Side-chain substitutions in a minibinder against ArsR

The target was the regulatory protein ArsR from Acidithiobacillus ferrivorans.

Target sequence: MNNIYGEPGNIPRVAKVIMAVSHPIRYKMICLIGAGDISLMSLTKAVNSSHSNTSQHLILLKNAGLVVIRRIDNRVYCHIADPRILYILSTINNMFAKK

Starting binder sequence: SELAEAEEKAQEALGKFLSVLEQVKRAEKRPGGRDFFKEKLKKIFKLMSELSMLEDEEEDEEIEEKKEKKWEELAAALDEVYDAVVNA

The predicted pose of the binder on its target:
Amino acid sequence: MNNIYGEPGNIPRVAKVIMAVSHPIRYKMICLIGAGDISLMSLTKAVNSSHSNTSQHLILLKNAGLVVIRRIDNRVYCHIADPRILYILSTINNMFAKK
Amino acid sequence: SELAEAEEKAQEALGKFLSVLEQVKRAEKRPGGRDFFKEKLKKIFKLMSELSMLEDEEEDEEIEEKKEKKWEELAAALDEVYDAVVNA
């Protein structure tokens, strides 16, 4: 039986990744990023938190391998590192949110 | 440590749950199974969120005991859903 990486041996790492996004702010950030590319400024406004707090959570997501952060001229942008992770999170969220 | 063991057990249980995610999804949609799976999934997501928020707390013996208990509860809830799906 396959996981989102298509290999059974990746389940423990996927489990740790999913736990990393279970924080309410980090979960909201992942949903806001989605399949797109968003600036830290826009993300900060959308999560209704301080820039410092949002930046710290974004770094935690990057260190967990969930997002890629790029810096272009003093602006910070991010996107989901692997869309297969987004599929699992979306599937789990649909189970919870619909009920 | 006890905390590390509880976390590892819950991570293993989460991996098993993910391996049958499509079966859980179908079982949750059936009329007779909806309340059981909805309640357990809600508890699982709540525990995962609470564990992640405990990262924001200063570590001390009381916080570590909270984490350990919640990891154990998470593992048990995940195992219960897995067993309900594979033993049906």

All structures and effects on binding described here were computed by prediction, not measured.

The first variant changed the binder's glutamate 28 to arginine, lysine 38 to arginine, phenylalanine 45 to tryptophan and serine 52 to arginine, and was predicted to diminish binding. It could not be placed reliably on the target. Ser52 had hydrogen-bonded to the backbone of target Met19, a close approach that may not suit a long arginine, although any of the substitutions could have been responsible.

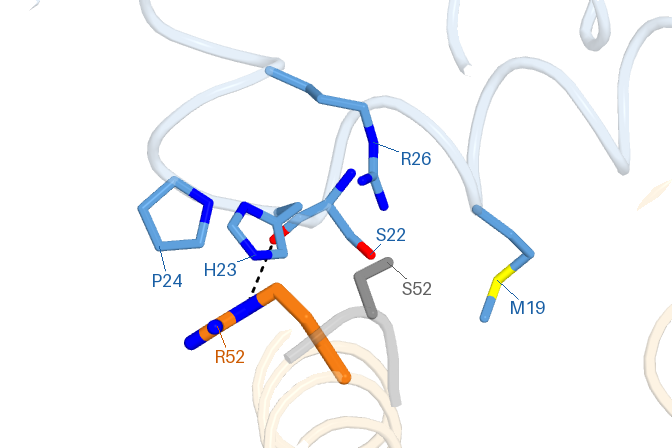
Serine 52 to arginine near target Met19, Ser22 and His23, with the old side chain gray, the new one orange and the target's residues blue. In every panel, a dashed line is a polar contact in that particular model; some don't hold up in repeat predictions, and the text doesn't count them.

Leucine 14 to glutamate, lysine 38 to glutamate, serine 49 to phenylalanine and leucine 74 to tyrosine, also applied to the starting design, gave an expected weaker binder. Its position was again uncertain. Both leucines had rested against target Met19, and bringing a charge or a hydroxyl to this nonpolar surface may have been costly.

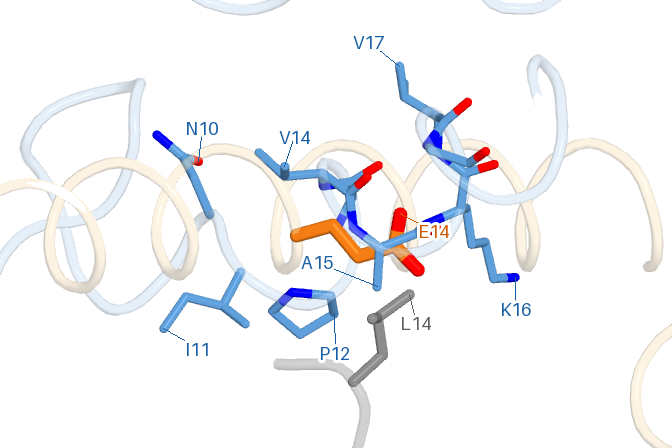
Leucine 14 to glutamate, with the variant overlaid on the earlier pose, near target Val14, Ala15 and Ile18.

Changing leucine 14 to methionine, phenylalanine 45 to tryptophan and aspartate 56 to glutamate left predicted binding about the same, and the starting design remained the working design. In a shifted pose, Trp45 reached target Ser22, Tyr27 and Ile92 as well as Phe96, and Met14 added target Ile18. Glu56 formed a salt bridge to target Arg26, but the binder's Glu55 lost its own, so gains and losses may have cancelled.

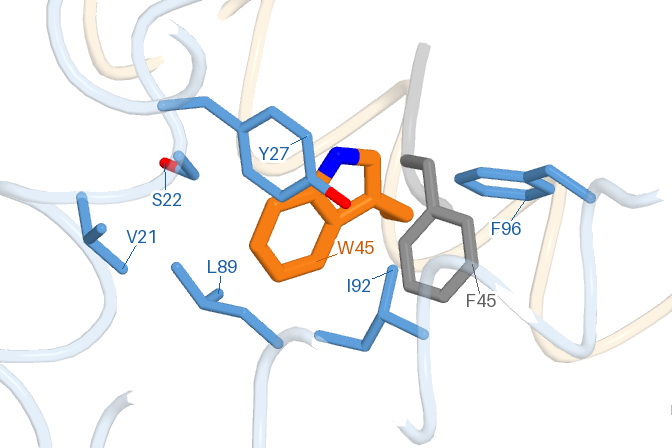
Phenylalanine 45 to tryptophan among target Ser22, Tyr27, Ile92 and Phe96.

Phenylalanine 45 to tryptophan, methionine 48 to leucine and glutamate 55 to asparagine were together predicted to boost binding, and this variant became the working design. The larger ring on the second helix again spanned target Ser22, Tyr27, Ile92 and Phe96. As the binder shifted, Leu48 met target Ile18, and both its backbone and the binder's Ser49 formed hydrogen bonds with target Ser22. This closer fit apparently outweighed the loss of the salt bridge at position 55.

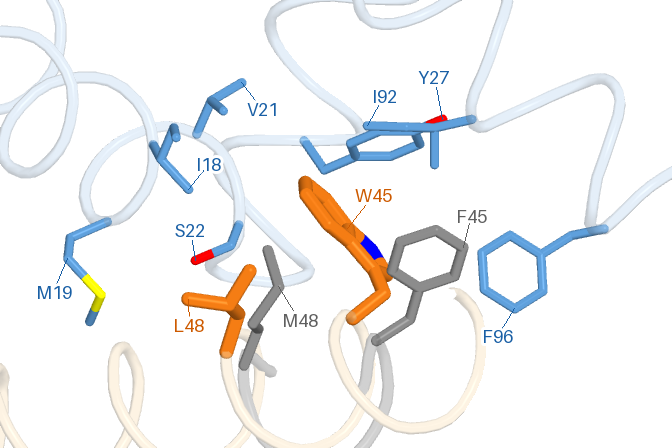
Phenylalanine 45 to tryptophan and methionine 48 to leucine, with target Ile18, Ser22, Tyr27 and Phe96.

Glutamate 22 to phenylalanine, on the first helix, made no appreciable difference to predicted binding and was not retained. The ring lay against target Tyr87, where the glutamate had held no steady contact. However, the binder lost contacts with target Ile18 and Met19, perhaps offsetting the aromatic pairing.

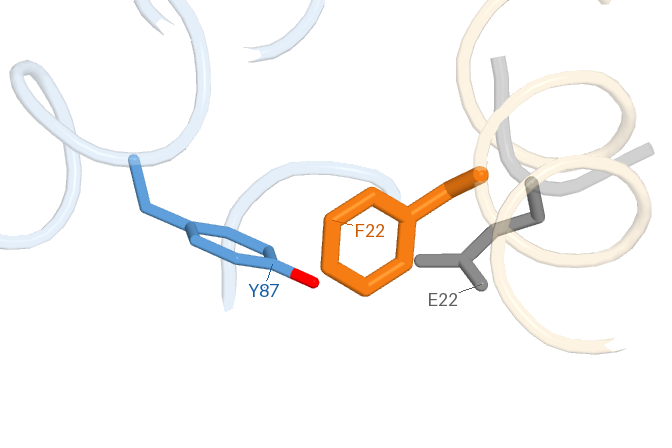
Glutamate 22 to phenylalanine beside target Tyr87.

With serine 49 changed to arginine, the design was expected to be a weaker binder. Arginine still touched target Pro24 but lost the serine's hydrogen bond to the backbone of target Ser22, and the neighboring bond from the binder's Leu48 disappeared too. A short hydroxyl side chain seemed better suited to this close approach.

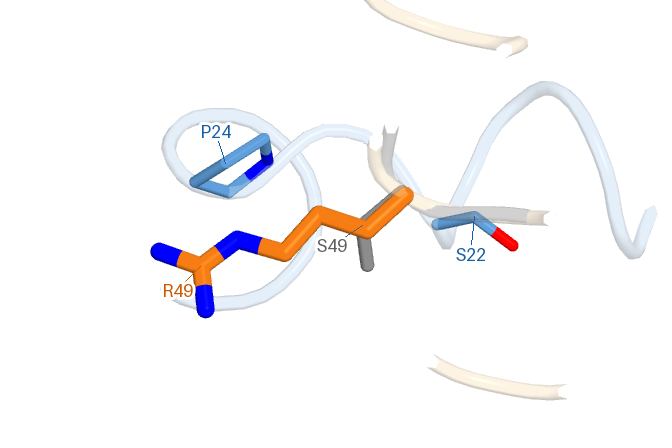
Serine 49 to arginine beside target Ser22 and Pro24.

Reverting tryptophan 45 to phenylalanine was predicted to diminish binding. The smaller ring kept target Ile92 and Phe96 but no longer reached Ser22 or Tyr27. The binder also shifted and lost the backbone hydrogen bond from its Leu48. This single substitution isolated the value of tryptophan in the working design, which probably lay in bridging separate target helices.

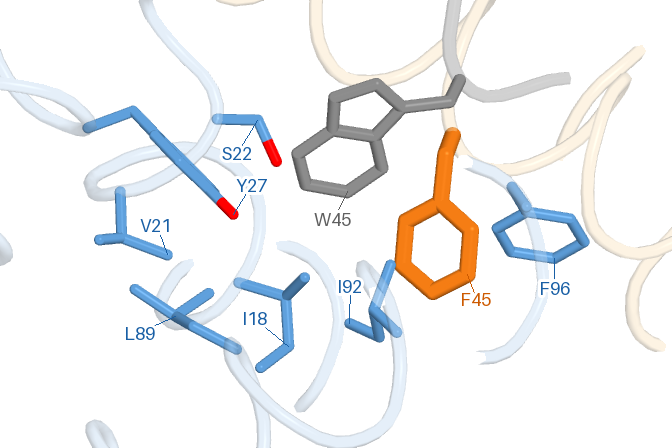
Tryptophan 45 to phenylalanine among target Ser22, Tyr27, Ile92 and Phe96.

A variant combining lysine 25 to alanine, lysine 38 to arginine, leucine 48 to tryptophan and tryptophan 71 to isoleucine was expected to be a much weaker binder. No dependable complex emerged. Tryptophan may have crowded the space that Leu48 had occupied beside target Ile18 and Ser22, while shrinking Trp71 on the third helix may have uncovered target Met19.

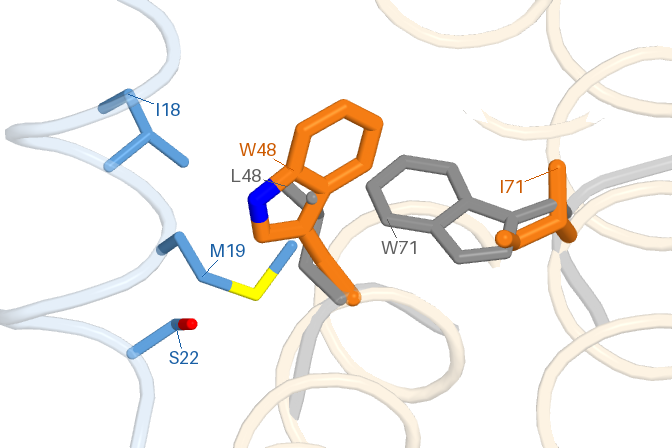
Leucine 48 to tryptophan and tryptophan 71 to isoleucine near target Ile18, Met19 and Ser22.

Glutamine 11 to proline, leucine 18 to isoleucine and lysine 42 to alanine were jointly predicted to diminish binding. Positions 11 and 18 had faced target Ala15 and Val14, but in the altered pose Pro11 made a backbone hydrogen bond to target Arg84, and Ile18 lay against target Arg84, Tyr87 and Ile88. Ala42 still touched target Phe96. The rearranged first helix apparently found a poorer fit.

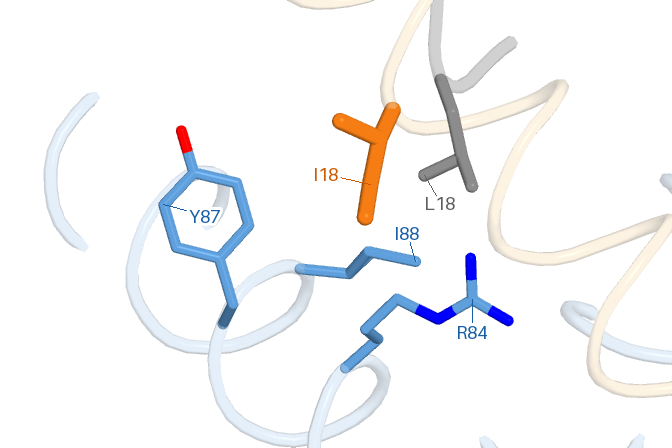
Leucine 18 to isoleucine, with the old binder overlaid on the new pose, near target Arg84, Tyr87 and Ile88.

For glycine 15 to tyrosine, glutamate 22 to phenylalanine and methionine 53 to isoleucine, the prediction was a boost in binding, and all three entered the working design. Gly15 had only grazed target Ile11, whereas tyrosine covered target Gly6, Glu7, Ile11 and Val14 and hydrogen-bonded to the Gly6 backbone. Phe22 met target Tyr87 and Ile88, and Ile53 preserved the contacts with target His23 and Pro24. Since Phe22 alone had been neutral, the tyrosine was a plausible but unproven source of the gain.

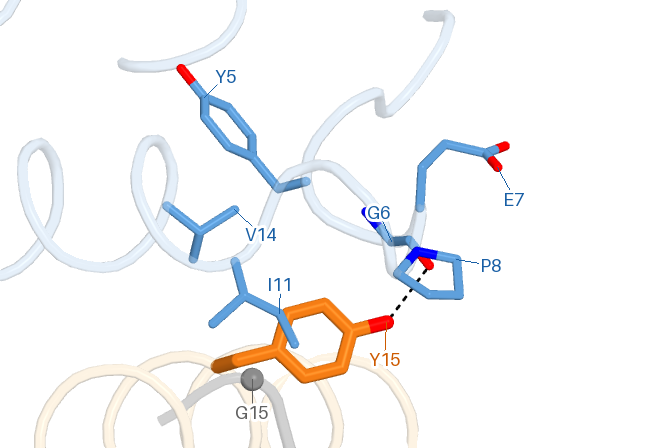
Glycine 15 to tyrosine against target Gly6, Glu7, Ile11 and Val14.

Alanine 10 to glycine, glutamine 11 to lysine, leucine 14 to methionine and aspartate 56 to glutamate yielded an expected stronger binder, which became the working design. The substituted side chains did little to explain this. Positions 11 and 14 lost contact area, position 10 stayed clear of the target, and Glu56 kept an existing salt bridge to target Arg26. The benefit may have come from a shift in pose that brought the binder's Phe17 onto target Phe96 and its Leu18 onto target Ile11.

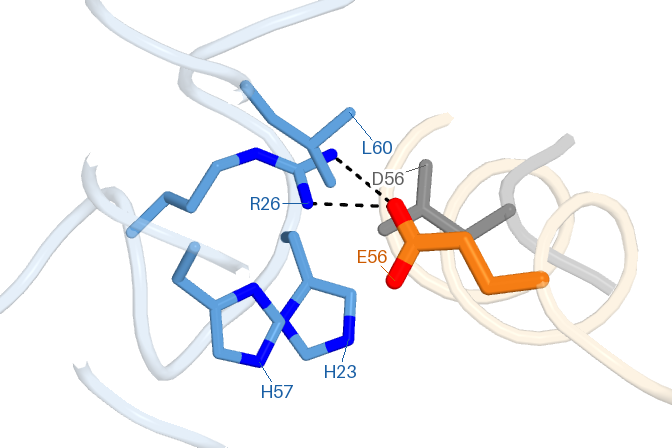
Aspartate 56 to glutamate near target His23 and Arg26.

Substituting phenylalanine 17 to methionine, leucine 18 to isoleucine, leucine 48 to phenylalanine and glutamate 56 to aspartate was predicted to diminish binding sharply. The model found no convincing placement. The three nonpolar residues had covered target Phe96, Ile11, Val14, Ala15 and Met19. Their replacements were also nonpolar, suggesting that shape mattered as well as hydrophobicity.

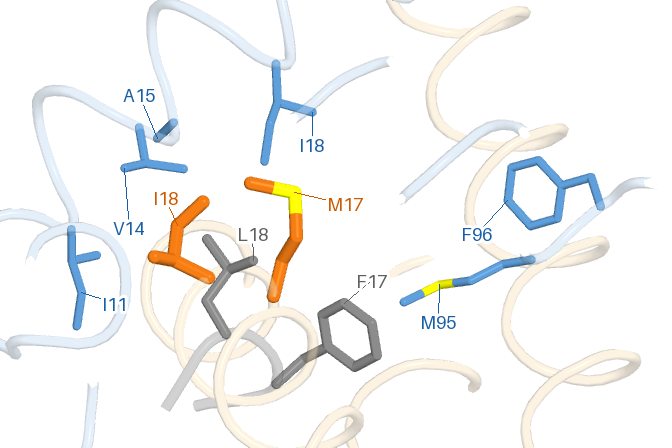
Leucine 18 to isoleucine and phenylalanine 17 to methionine near target Ile11, Val14, Ala15 and Phe96.

Leucine 21 to valine, leucine 48 to asparagine and glutamate 56 to tryptophan produced what was expected to be a far weaker binder. Its orientation was unresolved. Valine has less reach toward target Met95, asparagine is a polar partner for target Met19, and tryptophan cannot form a salt bridge with target Arg26. Any of these could have contributed.

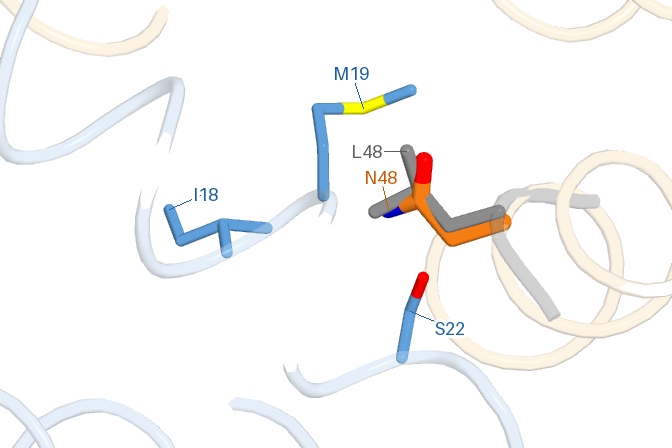
Leucine 48 to asparagine, with the variant overlaid on the earlier pose, near target Ile18, Met19 and Ser22.

When methionine 14 to glutamine, leucine 21 to valine, leucine 41 to phenylalanine and tryptophan 45 to phenylalanine were combined, predicted binding was greatly diminished. The complex was poorly defined. Leu21, Leu41 and Trp45 had together covered target Met95 and Phe96, and resizing all three probably spoiled that fit. The substitution at position 45 had already been unfavorable alone.

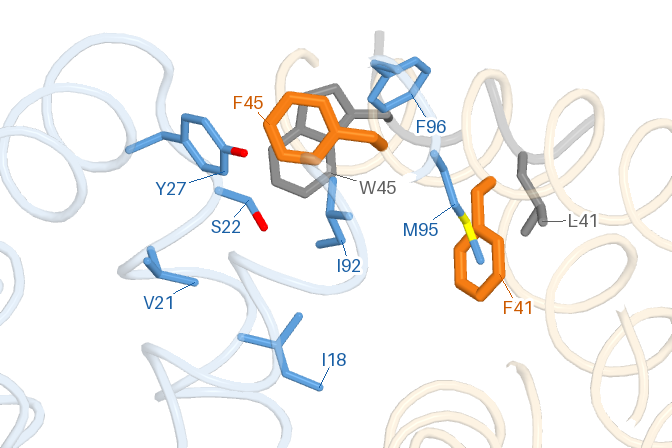
Tryptophan 45 to phenylalanine and leucine 41 to phenylalanine around target Tyr27, Ile92, Met95 and Phe96.

Phenylalanine 36 to tyrosine was predicted to diminish binding severely. Neither ring made steady contact with the target, yet the binder's Phe17 lost target Phe96, and its Leu21 and Val24 lost target Met95. The added hydroxyl may have disturbed the binder's own helix packing, but the contacts did not reveal how.

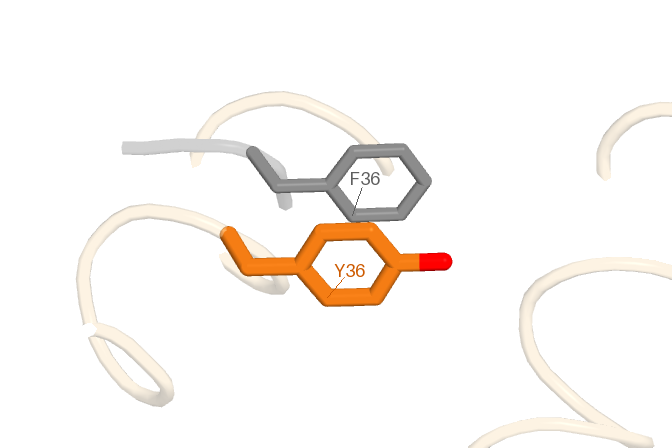
Phenylalanine 36 to tyrosine, with no target residue near enough to be drawn.

The variant with phenylalanine 17 to tryptophan, leucine 21 to isoleucine and leucine 41 to valine was expected to be a markedly weaker binder. Val41 still touched target Met95 and Phe96, but Trp17 and Ile21 no longer engaged the target, and the binder's Ile44 lost target Phe96. Neither the larger ring nor branching close to the backbone appeared to reproduce the earlier fit.

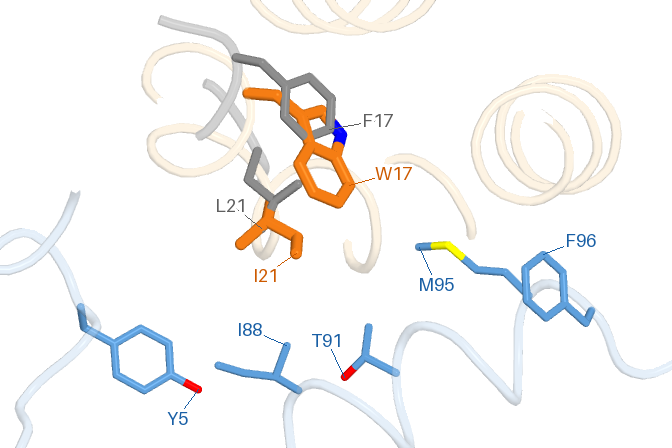
Leucine 21 to isoleucine and phenylalanine 17 to tryptophan near target Tyr5, Met95 and Phe96.

Lysine 25 to proline was predicted to boost binding and was retained. The lysine had only brushed target Met95, and proline made no steady contact, so the contacts left the gain unexplained. Proline usually disrupts helices and may here have adjusted the shape of the first helix.

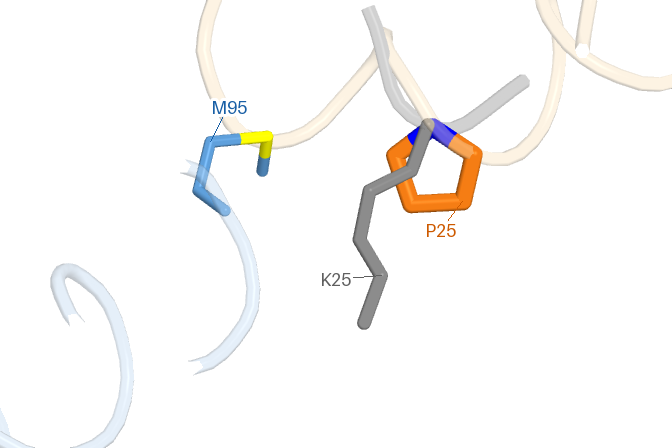
Lysine 25 to proline near target Met95.

This variant was the best overall. It had a confidently modelled interface and was expected to be a far stronger binder than the starting design.

Final binder sequence: SELAEAEEKGKEAMYKFLSVLFQVPRAEKRPGGRDFFKEKLKKIWKLLSELSILNEEEEDEEIEEKKEKKWEELAAALDEVYDAVVNA

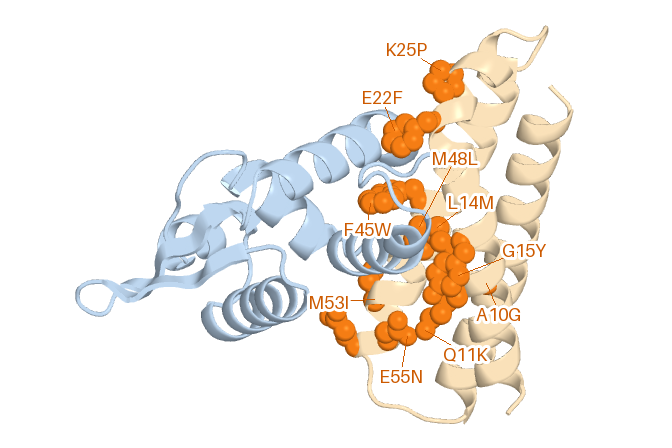
The final complex, with the target pale blue, the binder pale orange and side chains that differ from the start shown as orange spheres.

The predictions favored a largely nonpolar interface centered on tryptophan at binder position 45, spanning target Val21, Ser22, Tyr27, Ile92, Phe96 and Ala97. Around it, the binder's Phe17, Leu21, Val24, Leu41 and Ile44 covered target Met95 and Phe96. Its Met14, Tyr15 and Leu18 lined the target helix from Ile11 to Ile18, its Phe22 ended up against target Asn3 and Ile4, and its Leu48 and Trp71 covered target Met19.

At the polar edge, the favored design used small serines at binder positions 49 and 52 to hydrogen-bond to the backbone of target Ser22 and His23, and an acidic residue at position 56 to pair with target Arg26. Away from direct contact, the predictions preferred proline at binder position 25 and phenylalanine over tyrosine at 36.

Single substitutions argued against shrinking the binder's Trp45 or placing arginine at its position 49. Less certainly, because they came in combination, the predictions disfavored aromatic or polar replacements for the binder's Leu48, isoleucine or valine in place of its Leu18 and Leu21, and bulky replacements for its interface serines.